# Designing a minibinder against GyrI

The target is the DNA gyrase inhibitor GyrI from Conexibacter.

Target sequence: MTTQQPDLLAASTPPRIEERPAQPYVALHAEGDVDDFRATVDEIFPALFAWLGEHGVEPAGPPFMSYPLYEEGGRFVVDVAAPLATGAQVAGDGRARVDFLPAGRWLVYDHRGAYRATTARWEGRDLAAAHELVIAHALDNRLRFAGEQSDDGFRFEARVERYLAGPPQIDDPADWRTELAFLLAD

Starting binder, the first reference: MREWWQVLYEFYKNPDKATEEEKREVREMLDAPSDRLAMFLRDGRPRIRRELRKYFGPDSPFGFRR

Co-folded model of the target and the binder:
Amino acid sequence: MTTQQPDLLAASTPPRIEERPAQPYVALHAEGDVDDFRATVDEIFPALFAWLGEHGVEPAGPPFMSYPLYEEGGRFVVDVAAPLATGAQVAGDGRARVDFLPAGRWLVYDHRGAYRATTARWEGRDLAAAHELVIAHALDNRLRFAGEQSDDGFRFEARVERYLAGPPQIDDPADWRTELAFLLAD
Amino acid sequence: MREWWQVLYEFYKNPDKATEEEKREVREMLDAPSDRLAMFLRDGRPRIRRELRKYFGPDSPFGFRR
């Protein structure tokens, strides 16, 4: 067979550097204790789409999460975001913020697989492992992330998780596609 | 054919025009975010946080010196 059921981890390519233009987006912002993260996202993700529908703002591509915090004492900060077409005339309001993912060099990794390791099949092969893989790649290749050190962690200028394909349209987690993209320092 | 975010957008734009199939699909998208669409930040962040110290040094991607 020339078209095998791929060894899905073996089919993933290593992280790569891509030069990207600025990407406008609209987002709802949340932060809090990591123990509340799931409930918070379950609330604001539909709220983003309610806002989009109410304002007639169609996403220009896959929605994404932006995660600036790395190791800040059990806290989370997240933007739940929809990309906008270049030149879109969209104004934020008291809930939704319009902003840009910066132009520049991005370290990009295409994850194939489950979001969470809830079974042995996905142990060490979920999104958490994918984030670790990208960071380890940066270390191994002497790449620096854009961002700022803090007292007990790091704040990425942009660390993005973009959901290209997944449930319920795709049943098998092996066929789910999530892009990780981390802005690099100059 | 239609991307998942287009299905979700059209539903919220015109919920009264959604077919029963579209309503089911949207419910599944929304009912699954904690397991399917939602981020796994909790699982990833504690694990990365616990291993942060291996990223200290001159080649640190974060610029950590100590």
């Amino acid at each position: 067979m020339t078209t095998q059921q791929p060894d899905l981890l073996a089919a993933s390519t290593p992280p790569r550097i891509e030069e990207r233009p600025a990407q406008p987006y609209v987002a709802l912002h949340a932060e809090g204790d990591v123990d509340d993260f799931r409930a918070t996202v379950d609330e604001i993700f539909p709220a983003l789409f309610a806002w989009l529908g109410e304002h007639g703002v169609e996403p220009a591509g896959p929605p994404f999460m932006s995660y600036p915090l790395y190791e800040e004492g059990g806290r989370f900060v997240v933007d739940v975001a929809a990309p906008l077409a270049t030149g879109a005339q969209v104004a934020g309001d008291g809930r939704a913020r319009v902003d840009f993912l910066p132009a520049g060099r991005w370290l990009v990794y295409d994850h194939r697989g489950a979001y969470r390791a809830t079974t042995a099949r996905w142990e060490g092969r979920d999104l958490a492992a994918a984030h670790e893989l990208v960071i380890a790649h940066a270390l191994d290749n002497r790449l620096r992330f854009a961002g700022e050190q803090s007292d007990d962690g790091f704040r990425f200028e942009a660390r993005v998780e973009r959901y290209l394909a997944g449930p319920p349209q795709i049943d098998d987690p092996a066929d789910w596609r999530t892009e990780l993209a981390f802005l690099l320092a100059d | 054919m239609r991307e998942w975010w287009q299905v979700l957008y059209e539903f919220y734009k015109n919920p009264d025009k959604a077919t029963e199939e579209e309503k089911r699909e949207v419910r599944e998208m929304l009912d699954a975010p904690s397991d399917r669409l939602a981020m796994f930040l909790r699982d990833g962040r504690p694990r990365i946080r616990r291993e942060l110290r291996k990223y200290f040094g001159p080649d640190s991607p974060f610029g950590f010196r100590r």

All structures and binding outcomes here are computed predictions, not laboratory measurements.

## Helix 1 and the loops

Problem: What happens when the binder takes Trp5Val and Leu8Ile in helix 1, with Leu30Gln in helix 2?

Solution: Predicted binding is far weaker, and the model cannot place the binder reliably. In the reference, Trp5 lies against the target's Phe49 and a proline-rich loop, hydrogen-bonding to the Gly61 backbone. Leu8 and Leu30 touch target Phe49 and Pro46, respectively. Valine offers neither tryptophan's broad ring nor its side-chain hydrogen bond, which may account for part of the loss.

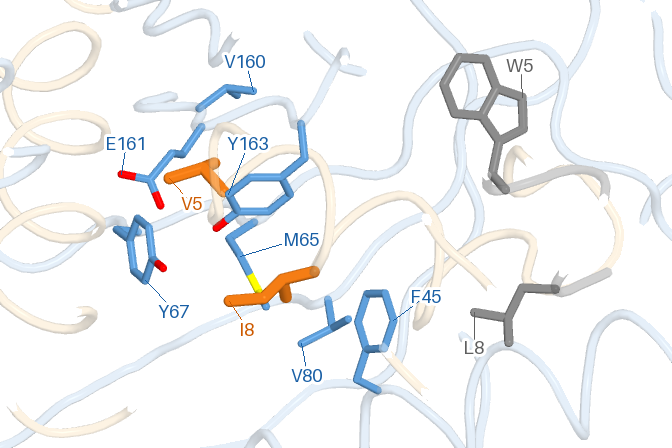
Trp5Val and Leu8Ile overlaid on the reference pose, with old side chains gray, new ones orange and target residues, including Phe45, Met65 and Tyr163, blue. Each close-up shows one of several predicted models, with close polar atoms joined by dashes; only those that persist from model to model count as bonds in the text.

Problem: How does the binder fare with Lys13Glu in helix 1 and Gly63Glu in its tail loop?

Solution: It comes out far behind in the prediction, with no dependable placement. Lys13 only grazes target Gly53, while the Gly63 backbone hydrogen-bonds to target Gln149. Added negative charge or lost glycine flexibility could matter, but these sparse contacts leave the drop unexplained.

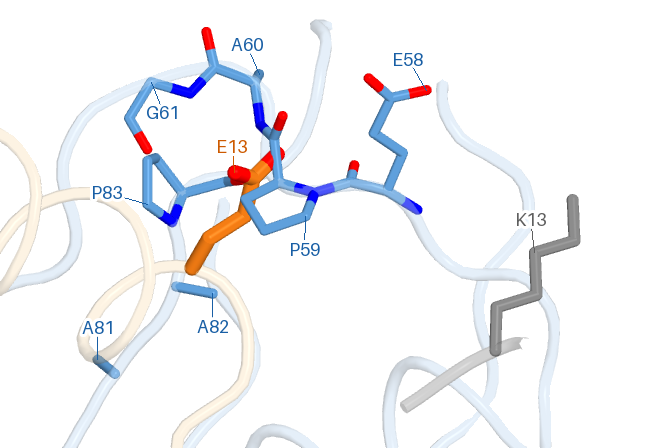
Lys13Glu overlaid on the reference pose, with target Glu58, Pro59 and Ala60.

Problem: What follows from Tyr9Leu in helix 1, Arg47Leu in helix 3 and Pro61Ala in the tail?

Solution: By the model, this design is much less likely to bind, and its position is uncertain. In the reference, Tyr9 spreads over target residues from Phe49 to Pro59, Arg47 forms a salt bridge with target Glu132, and Pro61 rests on target Leu139 and Phe145. The mutations remove two rings and a charge, any of which could contribute.

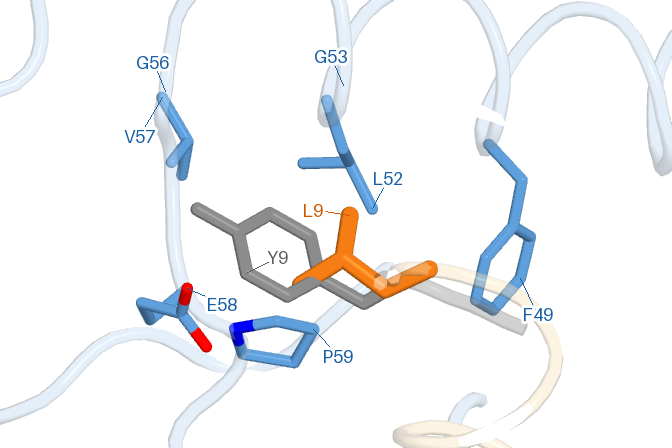
Tyr9Leu with target Phe49, Leu52 and Pro59.

Problem: Do Lys13Pro in helix 1, plus Arg42Ile and Asp43Glu in the central loop, help or hurt?

Solution: Predicted binding weakens sharply, leaving no trustworthy pose. Replacing Arg42 removes a positive charge near target Arg38, and glutamate keeps the charge with which Asp43 pairs with target Arg116. The contacts therefore offer little explanation, though proline may disturb the helix.

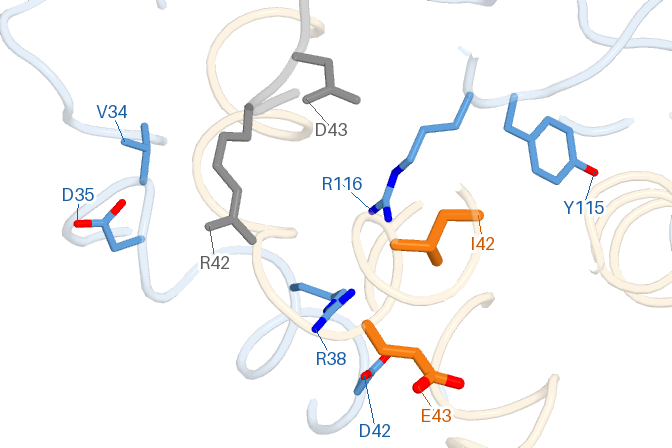
Arg42Ile and Asp43Glu overlaid on the reference pose, with target Arg38 and Arg116.

Problem: What about Leu8Tyr in helix 1, Ala38Glu in the central loop and Tyr55Thr in helix 3?

Solution: The prediction puts this design far behind and cannot settle where it sits. In the reference, Leu8 meets target Phe49, Ala38 skims target Tyr115, and Tyr55 covers target Ile135 and Leu139. Threonine is probably too small for that hydrophobic patch, although the two enlarged side chains might also fit poorly.

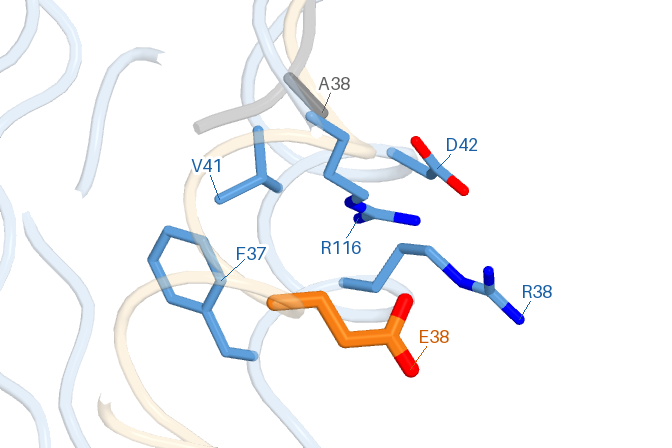
Ala38Glu overlaid on the reference pose, with target Phe37, Arg38 and Arg116.

Problem: Where do Tyr9Ala in helix 1 and Ile48His in helix 3 leave the binder?

Solution: It is less likely to bind, by the model, and lacks a reliable pose. Alanine cannot span the target surface under Tyr9, and histidine is more polar than Ile48, which lies against target Tyr70 and Glu132. Either could cost packing.

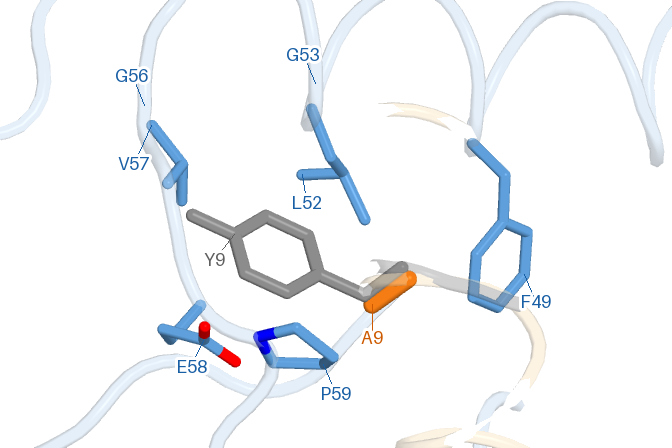
Tyr9Ala with target Phe49, Gly53 and Pro59.

## The helices and the target's hydrophobic patches

Problem: What is the effect of Leu37Trp in helix 2, together with Ile48Leu and Glu51Val in helix 3?

Solution: The design comes out ahead in the prediction and becomes the reference, with all three mutations kept. Leu37 hardly reaches target Tyr163, but in a shifted pose Trp37 nestles against target Val41, Phe45, Met65 and Tyr163 and hydrogen-bonds to Asp42. Leu48 trades target Tyr70 for His131. Val51 meets target Glu132, Ile135 and Ala136, where glutamate made no lasting contact. Better hydrophobic coverage is a plausible cause, though no mutation can be credited alone.

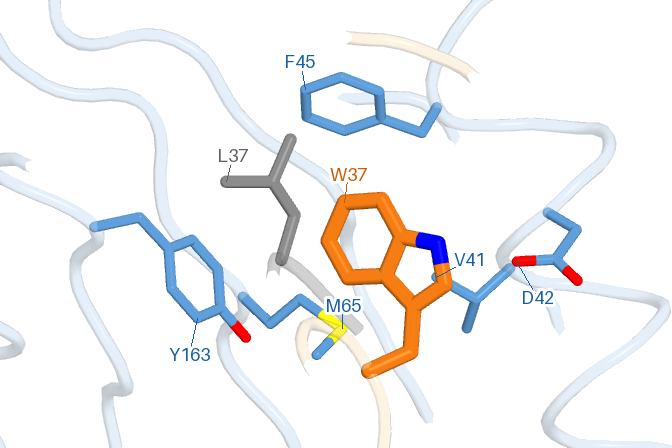
Leu37Trp with target Val41, Asp42, Phe45, Met65 and Tyr163, the old binder overlaid on the new pose.

Problem: How do Tyr9Arg, Glu25Thr and Tyr55Met, one in each helix, compare with this reference?

Solution: Predicted binding is much weaker. Arg9 gains a salt bridge to target Glu58 but gives up most of tyrosine's packing. Met55 still touches target Leu139 and Phe145, yet loses Ile135, Ala138 and the hydrogen bonds that Tyr55 now makes to the target backbone at Leu143 and Phe145. Binder position 25 stays peripheral. The new charge pair seems poor compensation for two aromatic rings.

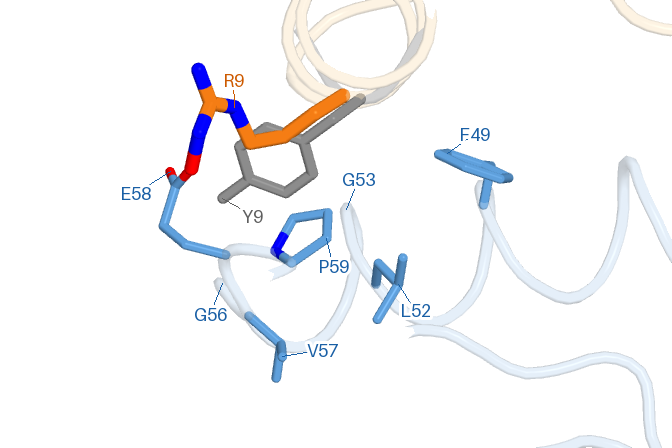
Tyr9Arg with target Phe49, Glu58 and Pro59.

Problem: What do Arg2Lys near the N-terminus, Pro33Leu in helix 2 and Leu41Asn in the central loop do?

Solution: By the model, the design is more likely to bind, so all three enter the reference. Lys2 preserves a backbone hydrogen bond to target Gln169. Leu33 reaches target Phe45, where proline had no stable contact, and Asn41 settles against target Phe37, whereas leucine only brushed Arg116. Leucine at position 33 may both add hydrophobic contact and suit the helix better.

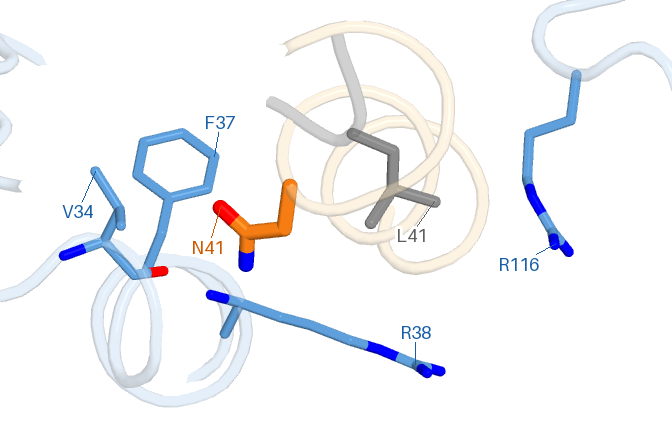
Leu41Asn with target Phe37, Arg38 and Arg116.

## Helix 3 and the tail

Problem: How does the binder respond to Arg42Thr in the central loop, Lys54Gln in helix 3 and Phe64Asn in the tail?

Solution: It falls behind in the prediction. Phe64 sits among target Tyr70, Gln149, Gly153 and Phe154, while Asn64 merely grazes target Arg144. Gln54 loosens the contact with target Leu139. Thr42 removes a like charge near target Arg116 but holds no contact itself. Lost packing probably outweighs any electrostatic relief.

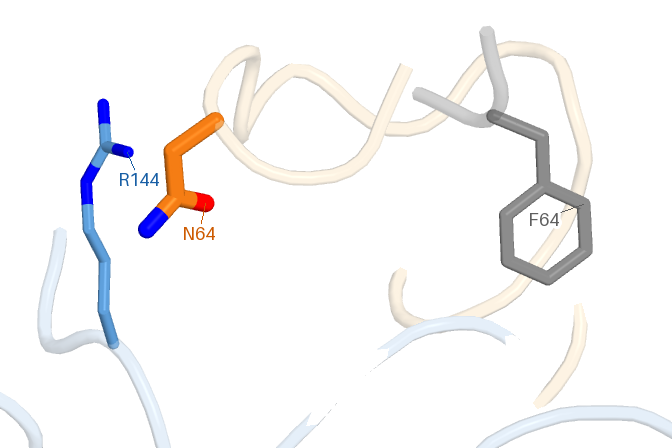
Phe64Asn with target Arg144, the old binder overlaid on the new pose.

Problem: What comes of Ala38Val in the central loop, Tyr55Glu in helix 3 and Phe64Tyr in the tail?

Solution: Predicted binding is weaker. Glu55 keeps only target Leu139, losing tyrosine's other packing and its hydrogen bonds, and a charge probably suits this nonpolar patch poorly. Tyr64 leaves target Tyr70 and Phe154 despite adding just a hydroxyl. Val38 exchanges target Arg38 for Arg116.

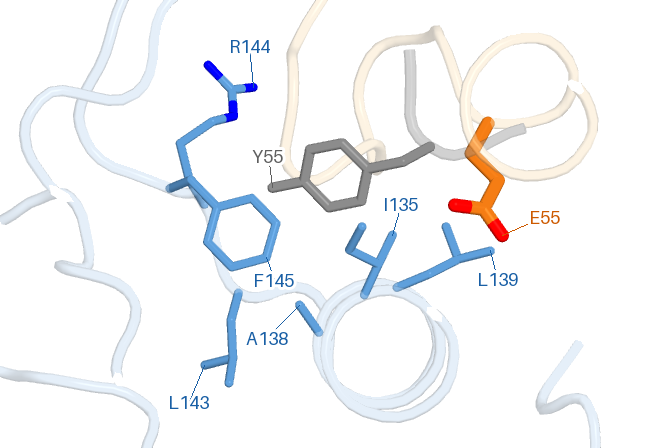
Tyr55Glu with target Ile135, Leu139 and Phe145.

Problem: Which way does the prediction move with Glu3Asp near the N-terminus, Phe56Met in helix 3 and Ser60Thr in the tail?

Solution: The model finds the design less likely to bind. Phe56 joins an aromatic cluster of target Tyr70, Phe154 and Phe156, of which methionine retains only Phe154. Thr60 draws closer to target Leu139, and Asp3 remains marginal beside target Gln169. The missing ring is the likeliest cost.

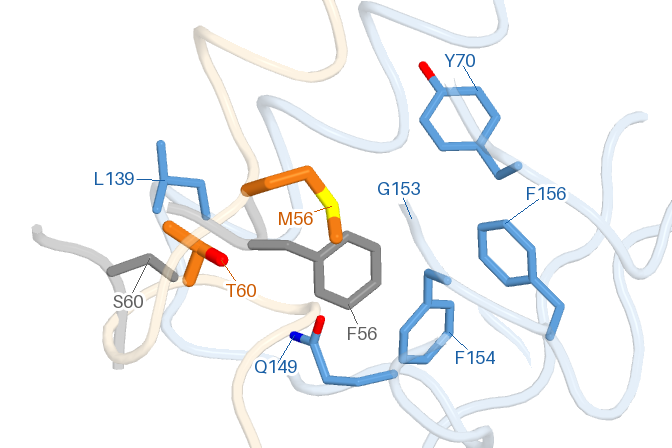
Phe56Met and Ser60Thr with target Tyr70, Leu139, Phe154 and Phe156.

## The helical faces and the central loop

Problem: What results from Trp4Leu and Tyr9Trp in helix 1, with Leu52Val in helix 3?

Solution: This design trails the reference in the prediction. Leu4 keeps its backbone hydrogen bond to target Gln169 but loses tryptophan's packing against Phe45, Pro63 and Tyr163, along with the bond to the Tyr163 backbone. Trp9 covers most of tyrosine's site but misses target Phe49, and Val52 loses target Ile135. Staying hydrophobic is apparently not enough when the shape changes.

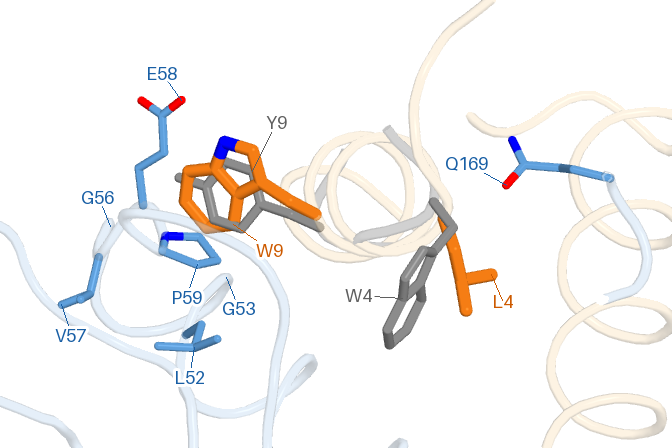
Tyr9Trp and Trp4Leu with target Leu52, Pro59 and Gln169.

Problem: How do Glu25Gln in helix 2 and Arg45Tyr in the central loop fare?

Solution: Predicted binding is stronger, and both mutations join the reference. Gln25 rests on target Pro168, where glutamate had no persistent contact. Tyr45 lies against target Ala128, giving up arginine's contact with Val34 and salt bridge to Asp35. Elsewhere, binder Gln6 gains a hydrogen bond to target Glu58, and binder Leu33 reaches target Tyr163. The benefit may be spread over several small adjustments.

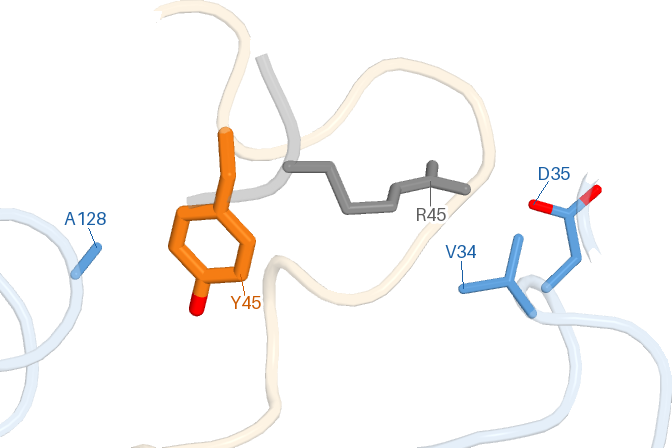
Arg45Tyr with target Val34, Asp35 and Ala128.

Problem: What happens with Trp37Lys in helix 2, plus Tyr55Ile and Phe56Leu in helix 3?

Solution: The design lands far behind in the prediction, and its pose shifts. Trp37 contacts target Phe37, Arg38, Val41, Phe45 and Met65, whereas lysine only skims Asp35. Ile55 and Leu56 let go of the target patches around Leu139 and Phe154. Removing three aromatic anchors together probably explains the size of the loss.

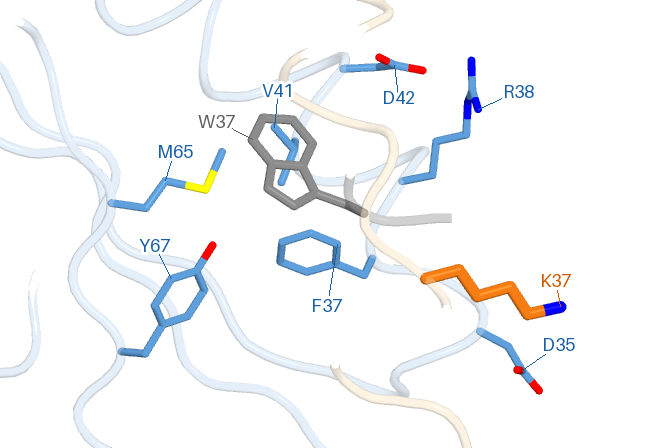
Trp37Lys with target Asp35, Phe37, Val41 and Met65.

Problem: What about Asp35Tyr in helix 2, Asn41Trp in the central loop and Tyr55Trp in helix 3?

Solution: By the model, binding is far less likely, and the binder moves. Tyr35 touches target Trp176 but forfeits aspartate's salt bridge to target Arg116. Trp41 turns a glancing contact into packing around target Phe37. Trp55 keeps target Ile135 and Leu139 and hydrogen-bonds to Glu132, but loses the bonds to the Leu143 and Phe145 backbone. Binder Trp4 and Tyr9 also lose contacts, suggesting that the added bulk unseats distant parts of the interface.

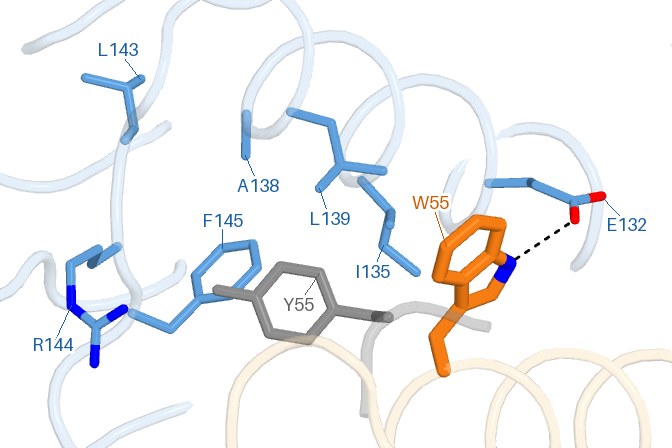
Tyr55Trp with target Glu132, Ile135, Leu139 and Phe145.

## The whole interface

The best design carries Arg2Lys, Glu25Gln, Pro33Leu, Leu37Trp, Leu41Asn, Arg45Tyr, Ile48Leu and Glu51Val. It comes out far ahead of the start in the prediction, with a confidently modelled interface.

Its sequence: MKEWWQVLYEFYKNPDKATEEEKRQVREMLDALSDRWAMFNRDGYPRLRRVLRKYFGPDSPFGFRR

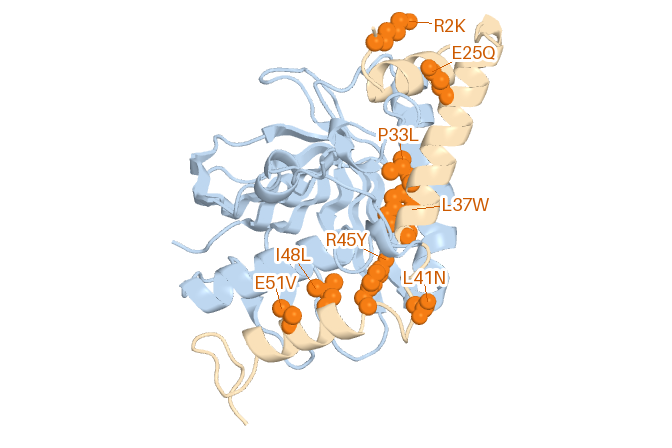
The whole final complex, with the target pale blue, the binder pale orange and side chains that differ from the start as orange spheres.

The predictions favor aromatic side chains fitted to several hydrophobic patches on GyrI, though grouped mutations make each position's role an inference. In helix 1, they favor Trp4 against target Pro63 and Tyr163, with Trp5 and Tyr9 around target Phe49 and Pro59. In helix 2, they favor Leu33 and Trp37 over target Phe45, beside an acidic Asp35 that pairs with target Arg116.

In helix 3, the favored binder puts nonpolar Val51 against target Ile135, and Tyr55 where it can both pack and hydrogen-bond to the target backbone. Phe56 and the tail's Phe64 supply rings around target Phe154. At binder positions 25 and 41, neutral polar side chains are accommodated.

The predictions argue against shrinking the aromatic anchors or replacing them with charged residues, even to gain a salt bridge. They also give no support to bulk for its own sake: tryptophan belongs to an improved design at binder position 37, where leucine made little contact, but to weaker ones at positions 9 and 55, where tyrosine already fits.